Designing a minibinder for holo-[acyl-carrier-protein] synthase, one substitution at a time

Target, holo-[acyl-carrier-protein] synthase from Clostridia (possibly a single domain of it): MIKGLGCDVCAISRMQKALEDSRFTDRFFTEYERGYIGARKNAAQTAAGIFAAKEAFVKALGTGFGPLGTRDIGIRHNEKGAPYYETTEKMLSAMAEAGAIRALLSVSHDGDTAMAVCILDDGA
Starting binder, a 76-residue helical minibinder: GSNMVFKGKLSKKEAEKAAKEVEKASELDLLKGLRSLAKNGDPSPAEAMLMAKIVQKLEKDDPNAHKKILKYLNEH

The target is the enzyme that attaches the phosphopantetheine arm to acyl carrier protein. The starting binder covers a mostly greasy surface, built from the target's first residues (Met1 to Leu5), Cys7, and the strand residues between Ser106 and Ile119. Binder helix 3 lies over much of the strand surface, with Met49 on Asp110 and Met115, Met51 on Val117 and Ile119, and Ala52 and Val55 on Cys7. Leu34 of helix 2 and Leu70, Leu73 and Asn74 of helix 4 hold the target's N-terminal end, while Pro43 and Pro45 sit near Ser106 and Ser108. Every structure and every outcome described here is computed; none has been measured at the bench.

Each variant is compared with the working design, the best one so far, which at first is the starting binder.

1. Claim: the p.Pro43Ala/p.Ala52Glu variant is a better predicted binder than the working design. Agree or disagree? Disagree; it is predicted to bind worse, so neither substitution is kept. In the working design, loop residue Pro43 makes a backbone hydrogen bond to the target's Ser106 and rests against Ile119, while Ala52 on helix 3 sits on Cys7. The variant has no pose reliable enough to show what replaces these contacts. A negative charge placed over a largely greasy patch may be part of the problem, but the two changes came together and can't be separated.

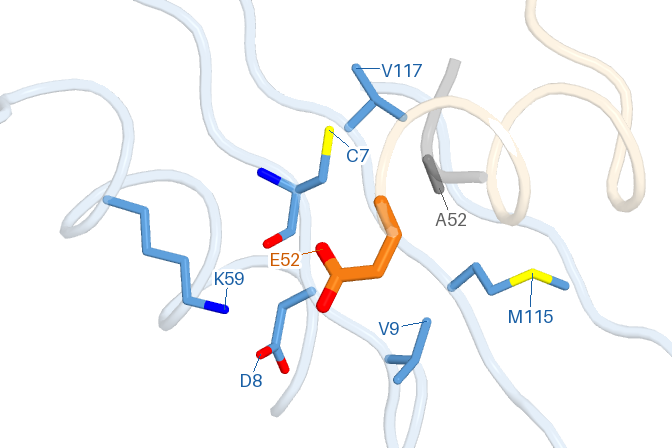
Close-up of p.Ala52Glu near the target's Cys7, Val9 and Val117, with the old side chain in gray, the new one in orange and target residues in blue. The close-ups each come from a single predicted structure, whose polar contacts are dashed; some don't hold up in repeat predictions, and the text doesn't count them.

2. Where does the p.Ala52Leu/p.Gln56Trp variant land relative to the working design? Below it, by prediction, and the working design stands. Both residues are on helix 3: Ala52 lies against the target's Cys7, and Gln56 only grazes Val9. Both replacements are larger and greasier, yet the model can't settle on a trustworthy pose. Perhaps the added bulk is hard to fit where the helix runs close to the target, though the pair doesn't reveal which residue matters more.

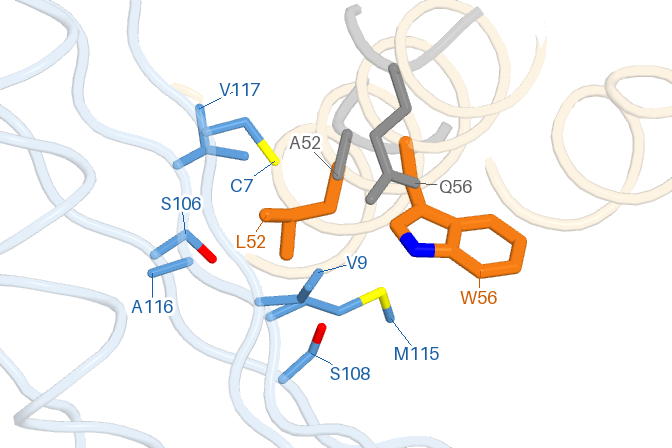
Close-up of p.Ala52Leu/p.Gln56Trp beside the target's Cys7, Val9 and Val117.

3. Would p.Ala38Asn/p.Ile69Leu make the binder better? Probably not; it looks far worse in the predictions, and neither change is carried forward. Ala38 on helix 2 has only light contact with the target's Ile2 and Ile119, and Ile69 on helix 4 has a similarly light touch on Leu5. No dependable pose exists for the variant. Asparagine puts a polar group beside two isoleucines, which plausibly costs something, but contacts this slight don't account for so large a drop.

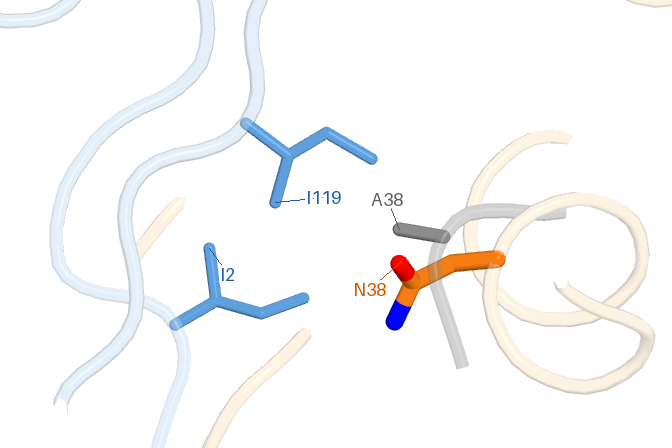
Close-up of p.Ala38Asn near the target's Ile2 and Ile119.

4. If it isn't too much trouble, could you let me know whether p.Pro45Tyr/p.Val55Met is likely to hurt the interaction with the target? No, the predicted interaction stays about the same, and the working design is left as it was. At the start of helix 3, Pro45 has a backbone hydrogen bond to the target's Ser108. Tyr45 gives that up but spreads over Ser108, His109, Asp110, Thr113 and Met115, and Met55 adds Leu5 to Val55's contact with Cys7. Elsewhere, Pro43 lets go of Ile119 and Ala48 trades Ser106 and Val117 for Met115. The gains and losses may simply cancel.

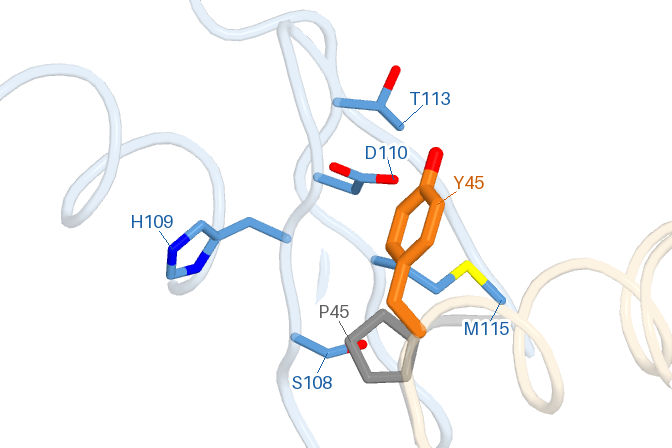
Close-up of p.Pro45Tyr with the target's Ser108, His109, Asp110, Thr113 and Met115, the old binder laid onto the new pose.

5. True or false: p.Leu70Phe/p.Leu73Lys would boost the binder's predicted affinity for the target. False; predicted affinity goes down, and by a lot, so both leucines stay. They sit on helix 4, Leu70 against the target's Gly4 and Leu73 against Leu5. The variant's pose is too uncertain to read. A charged lysine in place of a leucine that meets another leucine is a likely liability, but Phe70 changed at the same time and may share the blame.

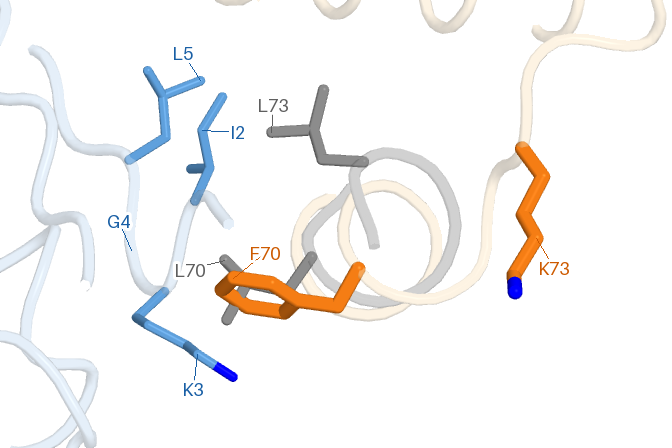
Close-up of p.Leu70Phe/p.Leu73Lys near the target's Ile2, Lys3, Gly4 and Leu5, the variant laid onto the earlier design's pose.

6. We are trying to decide which designs to keep, so may I ask whether the p.Leu34Asn/p.Met49Ile variant should bind the target worse than the working design? Yes, worse by prediction, and it is set aside. Leu34 on helix 2 covers the target's Leu5, and Met49 on helix 3 covers Asp110 and Met115. With no solid pose for the variant, the new contacts are unknown. Asn34 would offer a polar group to a greasy partner, and Ile49 is shorter than methionine; either could contribute.

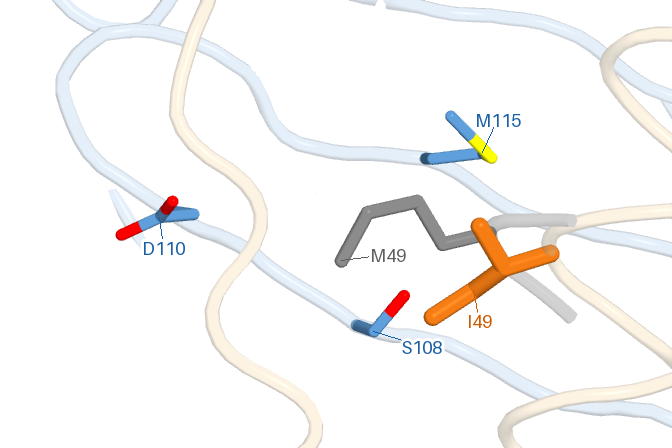
Close-up of p.Met49Ile near the target's Ser108, Asp110 and Met115.

7. Claim: the p.Pro43Phe/p.Ala52His variant is a better predicted binder than the working design. Agree or disagree? Agree; it is predicted to bind far better, and both substitutions join the working design. Phe43 loses proline's backbone hydrogen bond to the target's Ser106 but now covers Ser106, Val117 and Ile119. His52 leaves Cys7 for Val9, which Met49 also reaches. Pro45 gives up its backbone bond to Ser108 and gains contact with His109. A large aromatic ring on a greasy patch is a reasonable explanation, although His52 arrived with it and the credit can't be divided.

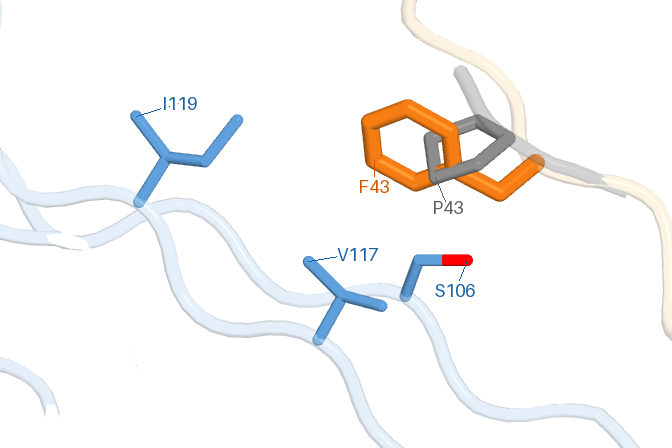
Close-up of p.Pro43Phe against the target's Ser106, Val117 and Ile119, the old binder laid onto the new pose.

8. Where does the p.Phe43Trp/p.Leu70Gln variant land relative to the working design? Below it, by prediction, so Phe43 and Leu70 remain. Trp43 touches the same target residues as Phe43: Ser106, Val117 and Ile119. On helix 4, Leu70 leaves Lys3 and Gly4, and the side chain of Gln70 hydrogen-bonds to the backbone of Leu61. The binder's Glu59 even gains a salt bridge with the target's Lys59, but Asn74 loses Met1 and Met49 loses Val9. Swapping greasy contact for a polar one may be a poor trade here, though the tryptophan isn't cleared.

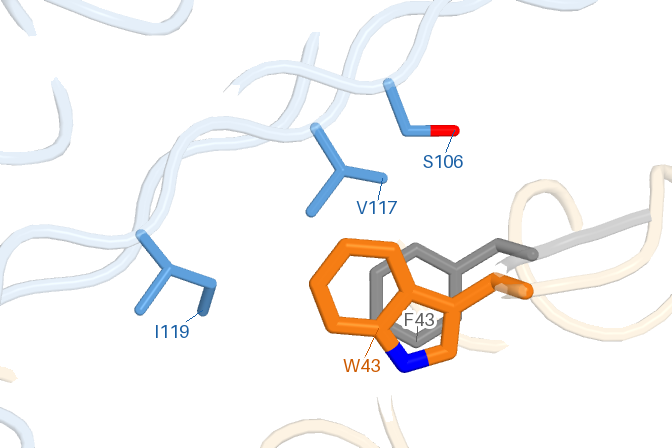
Close-up of p.Phe43Trp with the target's Ser106, Val117 and Ile119.

9. Would p.Phe43Gln/p.Ser44Ala make the binder better? Probably not; it looks worse in the predictions, and the working design is unchanged. Phe43 has firm contact with the target's Ser106, Val117 and Ile119, whereas Gln43 only brushes Ser106, Ser108 and Val117. Its neighbor in the loop, residue 44, has a faint contact with Ser108 before and after. The likeliest reason is the loss of the greasy ring, with a polar side chain in its place.

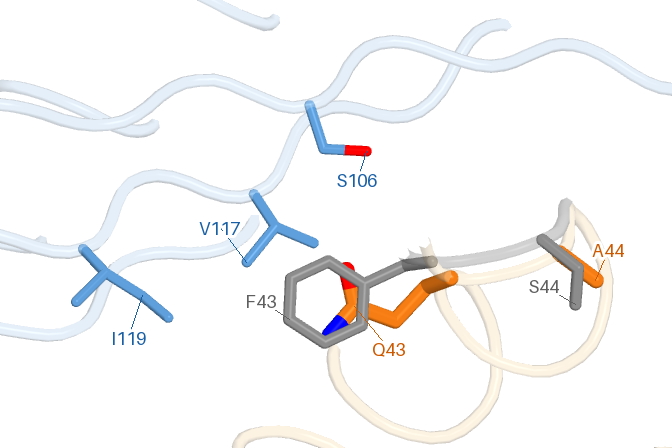
Close-up of p.Phe43Gln/p.Ser44Ala near the target's Ser106, Val117 and Ile119.

10. If it isn't too much trouble, could you let me know whether p.Met51Val is likely to hurt the interaction with the target? Yes, it likely hurts it, according to the model, and Met51 stays. This helix 3 residue rests on the target's Val117, and Val51 still does. The losses appear nearby: Pro45 lets go of His109, Ala48 of Met115 and Met49 of Val9, while Val55 picks up Cys7. A shorter side chain may let the helix settle differently, which would fit this scattered pattern.

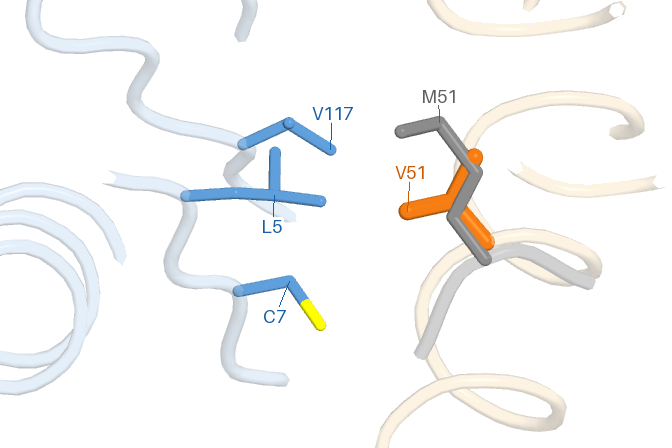
Close-up of p.Met51Val near the target's Leu5, Cys7 and Val117.

11. True or false: p.Met49Ala/p.His66Ala would boost the binder's predicted affinity for the target. False; predicted affinity falls sharply, and both residues are retained. Met49 on helix 3 covers the target's Val9, Thr113 and Met115, while His66 on helix 4 sits on Ala60 and Gly62. The variant yields no pose worth interpreting. Both changes cut a sizeable side chain down to a methyl group, so lost contact is the natural suspect, with the share of each unknown.

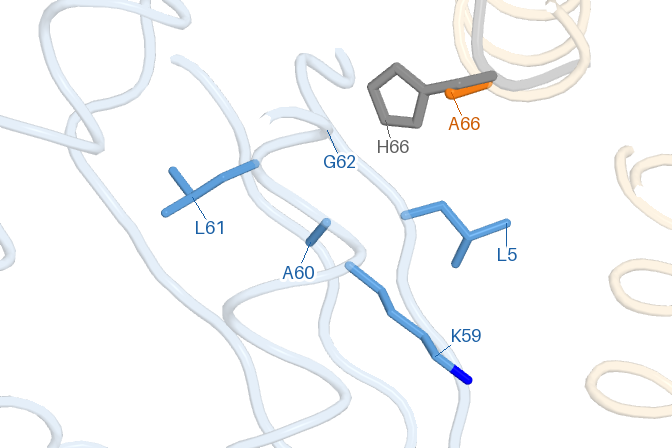
Close-up of p.His66Ala near the target's Lys59, Ala60, Leu61 and Gly62, the variant laid onto the earlier design's pose.

12. We are trying to decide which designs to keep, so may I ask whether the p.His66Arg variant should bind the target worse than the working design? No, it should bind better, by prediction, and Arg66 is carried forward. His66 rests on the target's Ala60 and Gly62. Arg66 keeps Gly62 and its side chain hydrogen-bonds to the backbone of Lys3, Ala60 and Leu61; Pro45 also gains contact with Asp110. This is a lone substitution, so the gain belongs to it, probably through the longer reach and extra hydrogen bonds of arginine.

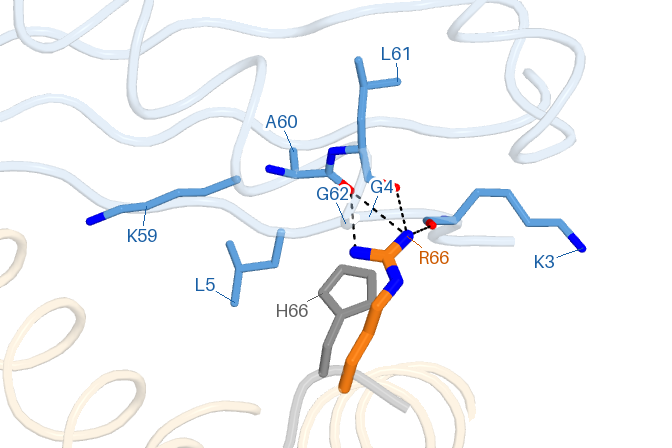
Close-up of p.His66Arg with the target's Lys3, Ala60, Leu61 and Gly62.

13. Claim: the p.Ala46Ser variant is a better predicted binder than the working design. Agree or disagree? Disagree; it's predicted to be about equal, and Ala46 stays. This helix 3 residue has no lasting contact with the target, and neither does its serine replacement. A small change away from the interface would be expected to matter little.

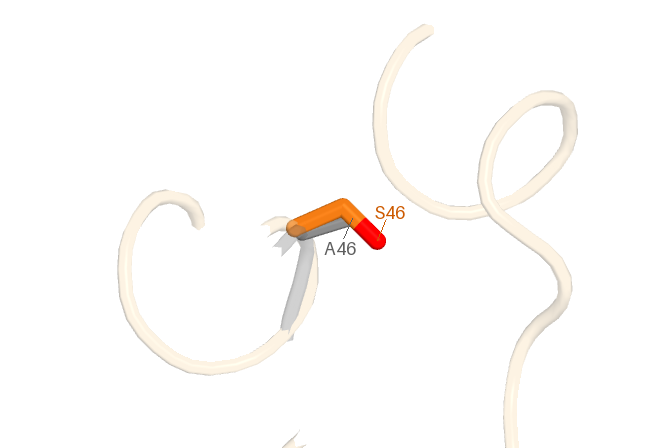
Close-up of p.Ala46Ser, with no target residue close enough to be drawn.

14. Where does the p.Asn74Asp variant land relative to the working design? Far below it, by prediction, so Asn74 is kept. On helix 4, Asn74 covers the target's Met1 and Ile2, and its side chain hydrogen-bonds to the backbone of Ile2. Asp74 loses that bond and only skims Met1 and Lys3. Farther away, the salt bridge between the binder's Lys12 and the target's Asp110 also disappears. The single change points to the neutral amide as the valuable feature, since aspartate is nearly the same size but charged.

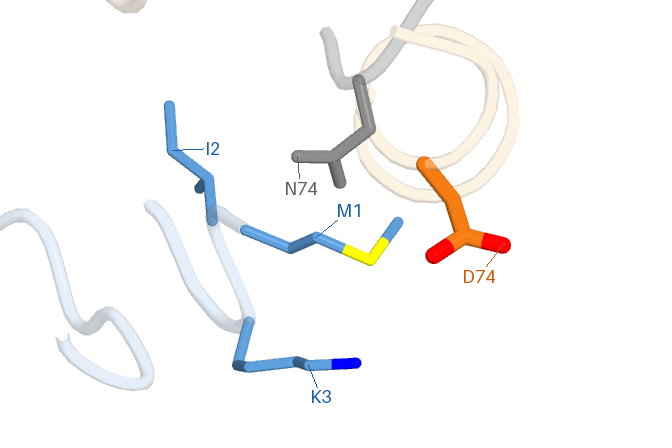
Close-up of p.Asn74Asp near the target's Met1, Ile2 and Lys3.

15. Would p.His52Glu/p.Lys71Asp make the binder better? Probably not; it looks far worse in the predictions, and neither change is adopted. His52 on helix 3 sits on the target's Val9. Glu52 reaches both Val9 and Cys7, but Met49 loses its hold on Val9. Residue 71 on helix 4 has no lasting target contact in either form. Both substitutions add negative charge, which may suit this surface badly, but the contacts alone don't explain the size of the fall.

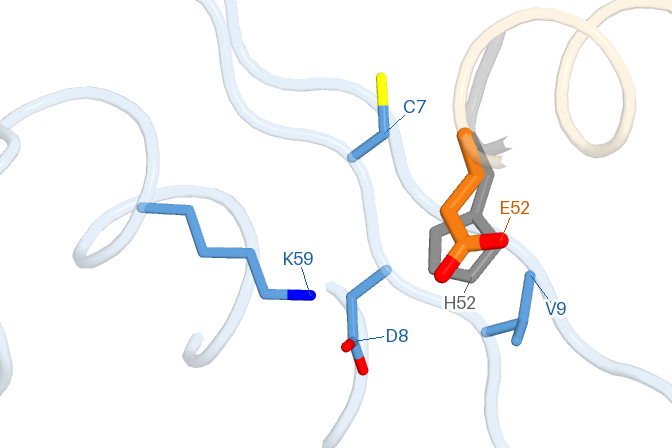
Close-up of p.His52Glu near the target's Cys7, Asp8, Val9 and Lys59.

16. If it isn't too much trouble, could you let me know whether p.Phe43Met is likely to hurt the interaction with the target? Yes, it likely hurts it, the model says, and Phe43 remains. The ring covers the target's Ser106, Val117 and Ile119; Met43 makes only glancing contact with Ser106, Ser108 and Val117. Methionine is greasy too, so greasiness alone seems insufficient here. The broad, rigid aromatic ring probably matters as well.

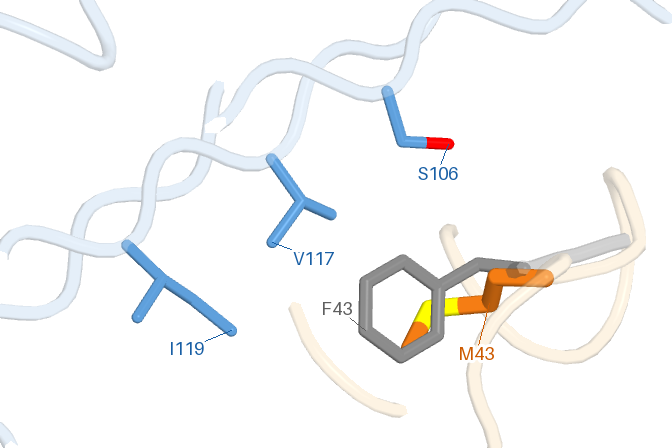
Close-up of p.Phe43Met near the target's Ser106, Val117 and Ile119.

17. True or false: p.Val55Ile/p.Asn74Leu would boost the binder's predicted affinity for the target. False; predicted affinity drops heavily, and the working design holds. Val55 on helix 3 lightly touches the target's Leu5 and Cys7, while Asn74 covers Met1 and Ile2 and bonds to the backbone of Ile2. No reliable pose shows what the variant does instead. Leucine can't make a side-chain hydrogen bond, a plausible cause, though Ile55 changed alongside it.

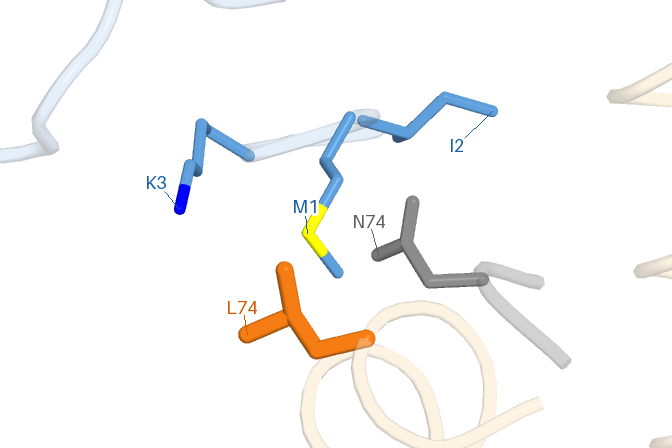
Close-up of p.Asn74Leu near the target's Met1, Ile2 and Lys3.

18. We are trying to decide which designs to keep, so may I ask whether the p.Val5Asp/p.Ala38Val variant should bind the target worse than the working design? No, it should bind better, by prediction, and both substitutions are carried forward. Residue 5, in a loop near the binder's start, has no lasting target contact before or after. On helix 2, Ala38 has none either, while Val38 lightly touches Ile2 and Ile119. A slightly larger greasy side chain beside two isoleucines makes sense, but so faint a contact doesn't fully explain the gain, and the pair isn't separated.

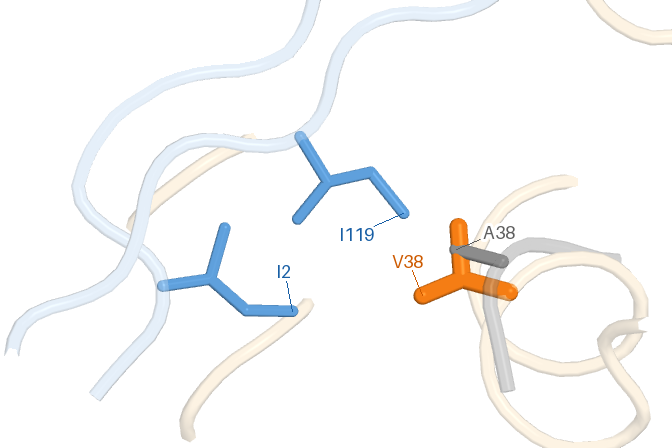
Close-up of p.Ala38Val near the target's Ile2 and Ile119.

19. Claim: the p.Leu73Asn variant is a better predicted binder than the working design. Agree or disagree? Disagree; it is predicted to bind worse, and Leu73 stays. This helix 4 residue covers the target's Ile2 and Leu5. Asn73 keeps only a light touch on Ile2 and loses Leu5. With nothing else changed, the likely reason is a polar side chain where a greasy one is needed.

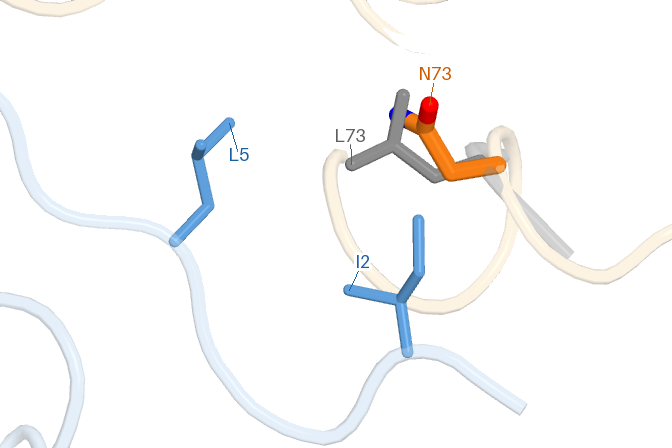
Close-up of p.Leu73Asn near the target's Ile2 and Leu5.

The overall best is therefore the design from the Val5Asp/Ala38Val step, which also carries Phe43, His52 and Arg66. It is predicted to bind far better than the starting binder, with a confidently modelled interface.

Final design: GSNMDFKGKLSKKEAEKAAKEVEKASELDLLKGLRSLVKNGDFSPAEAMLMHKIVQKLEKDDPNARKKILKYLNEH

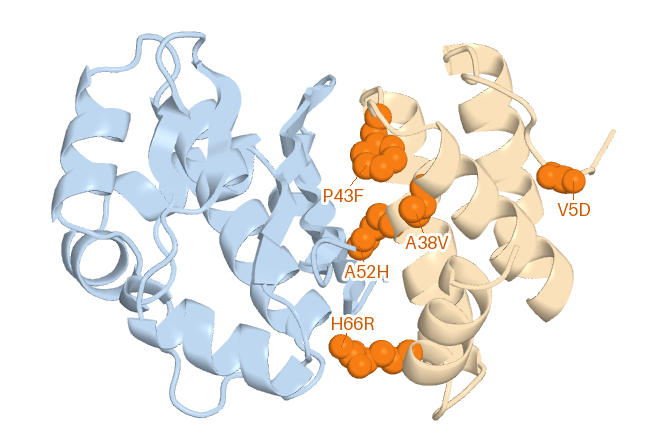
The whole final complex, target in pale blue and binder in pale orange, with the side chains that differ from the start shown as orange spheres.

What does this target want from a binder? The predictions favor a large aromatic side chain at position 43, over the target's Ser106, Val117 and Ile119. Phenylalanine is the best choice tried: methionine alone does worse, as do glutamine and tryptophan in paired changes. At position 66, they favor arginine, which reaches the backbone of Lys3, Ala60 and Leu61.

Helix 4 needs a greasy residue at 73, facing Ile2 and Leu5, and asparagine at 74, where even aspartate is costly. Leucine at 70 is also the safer choice, though its replacements were only tried in pairs. On helix 3, methionine at 51 is favored over valine, and methionine at 49 looks worth keeping, with less certainty. Histidine at 52 belongs to the best design, while glutamate there appears only in losing pairs. Leucine at 34 and valine at 38 suit their greasy neighbors, again on paired evidence.

What to avoid, then, is polar or charged side chains facing the greasy N-terminal residues, unless they make a specific hydrogen bond as Asn74 and Arg66 do, and trimming the side chains that cover the strands. Positions without lasting contact, such as 46, can be left alone.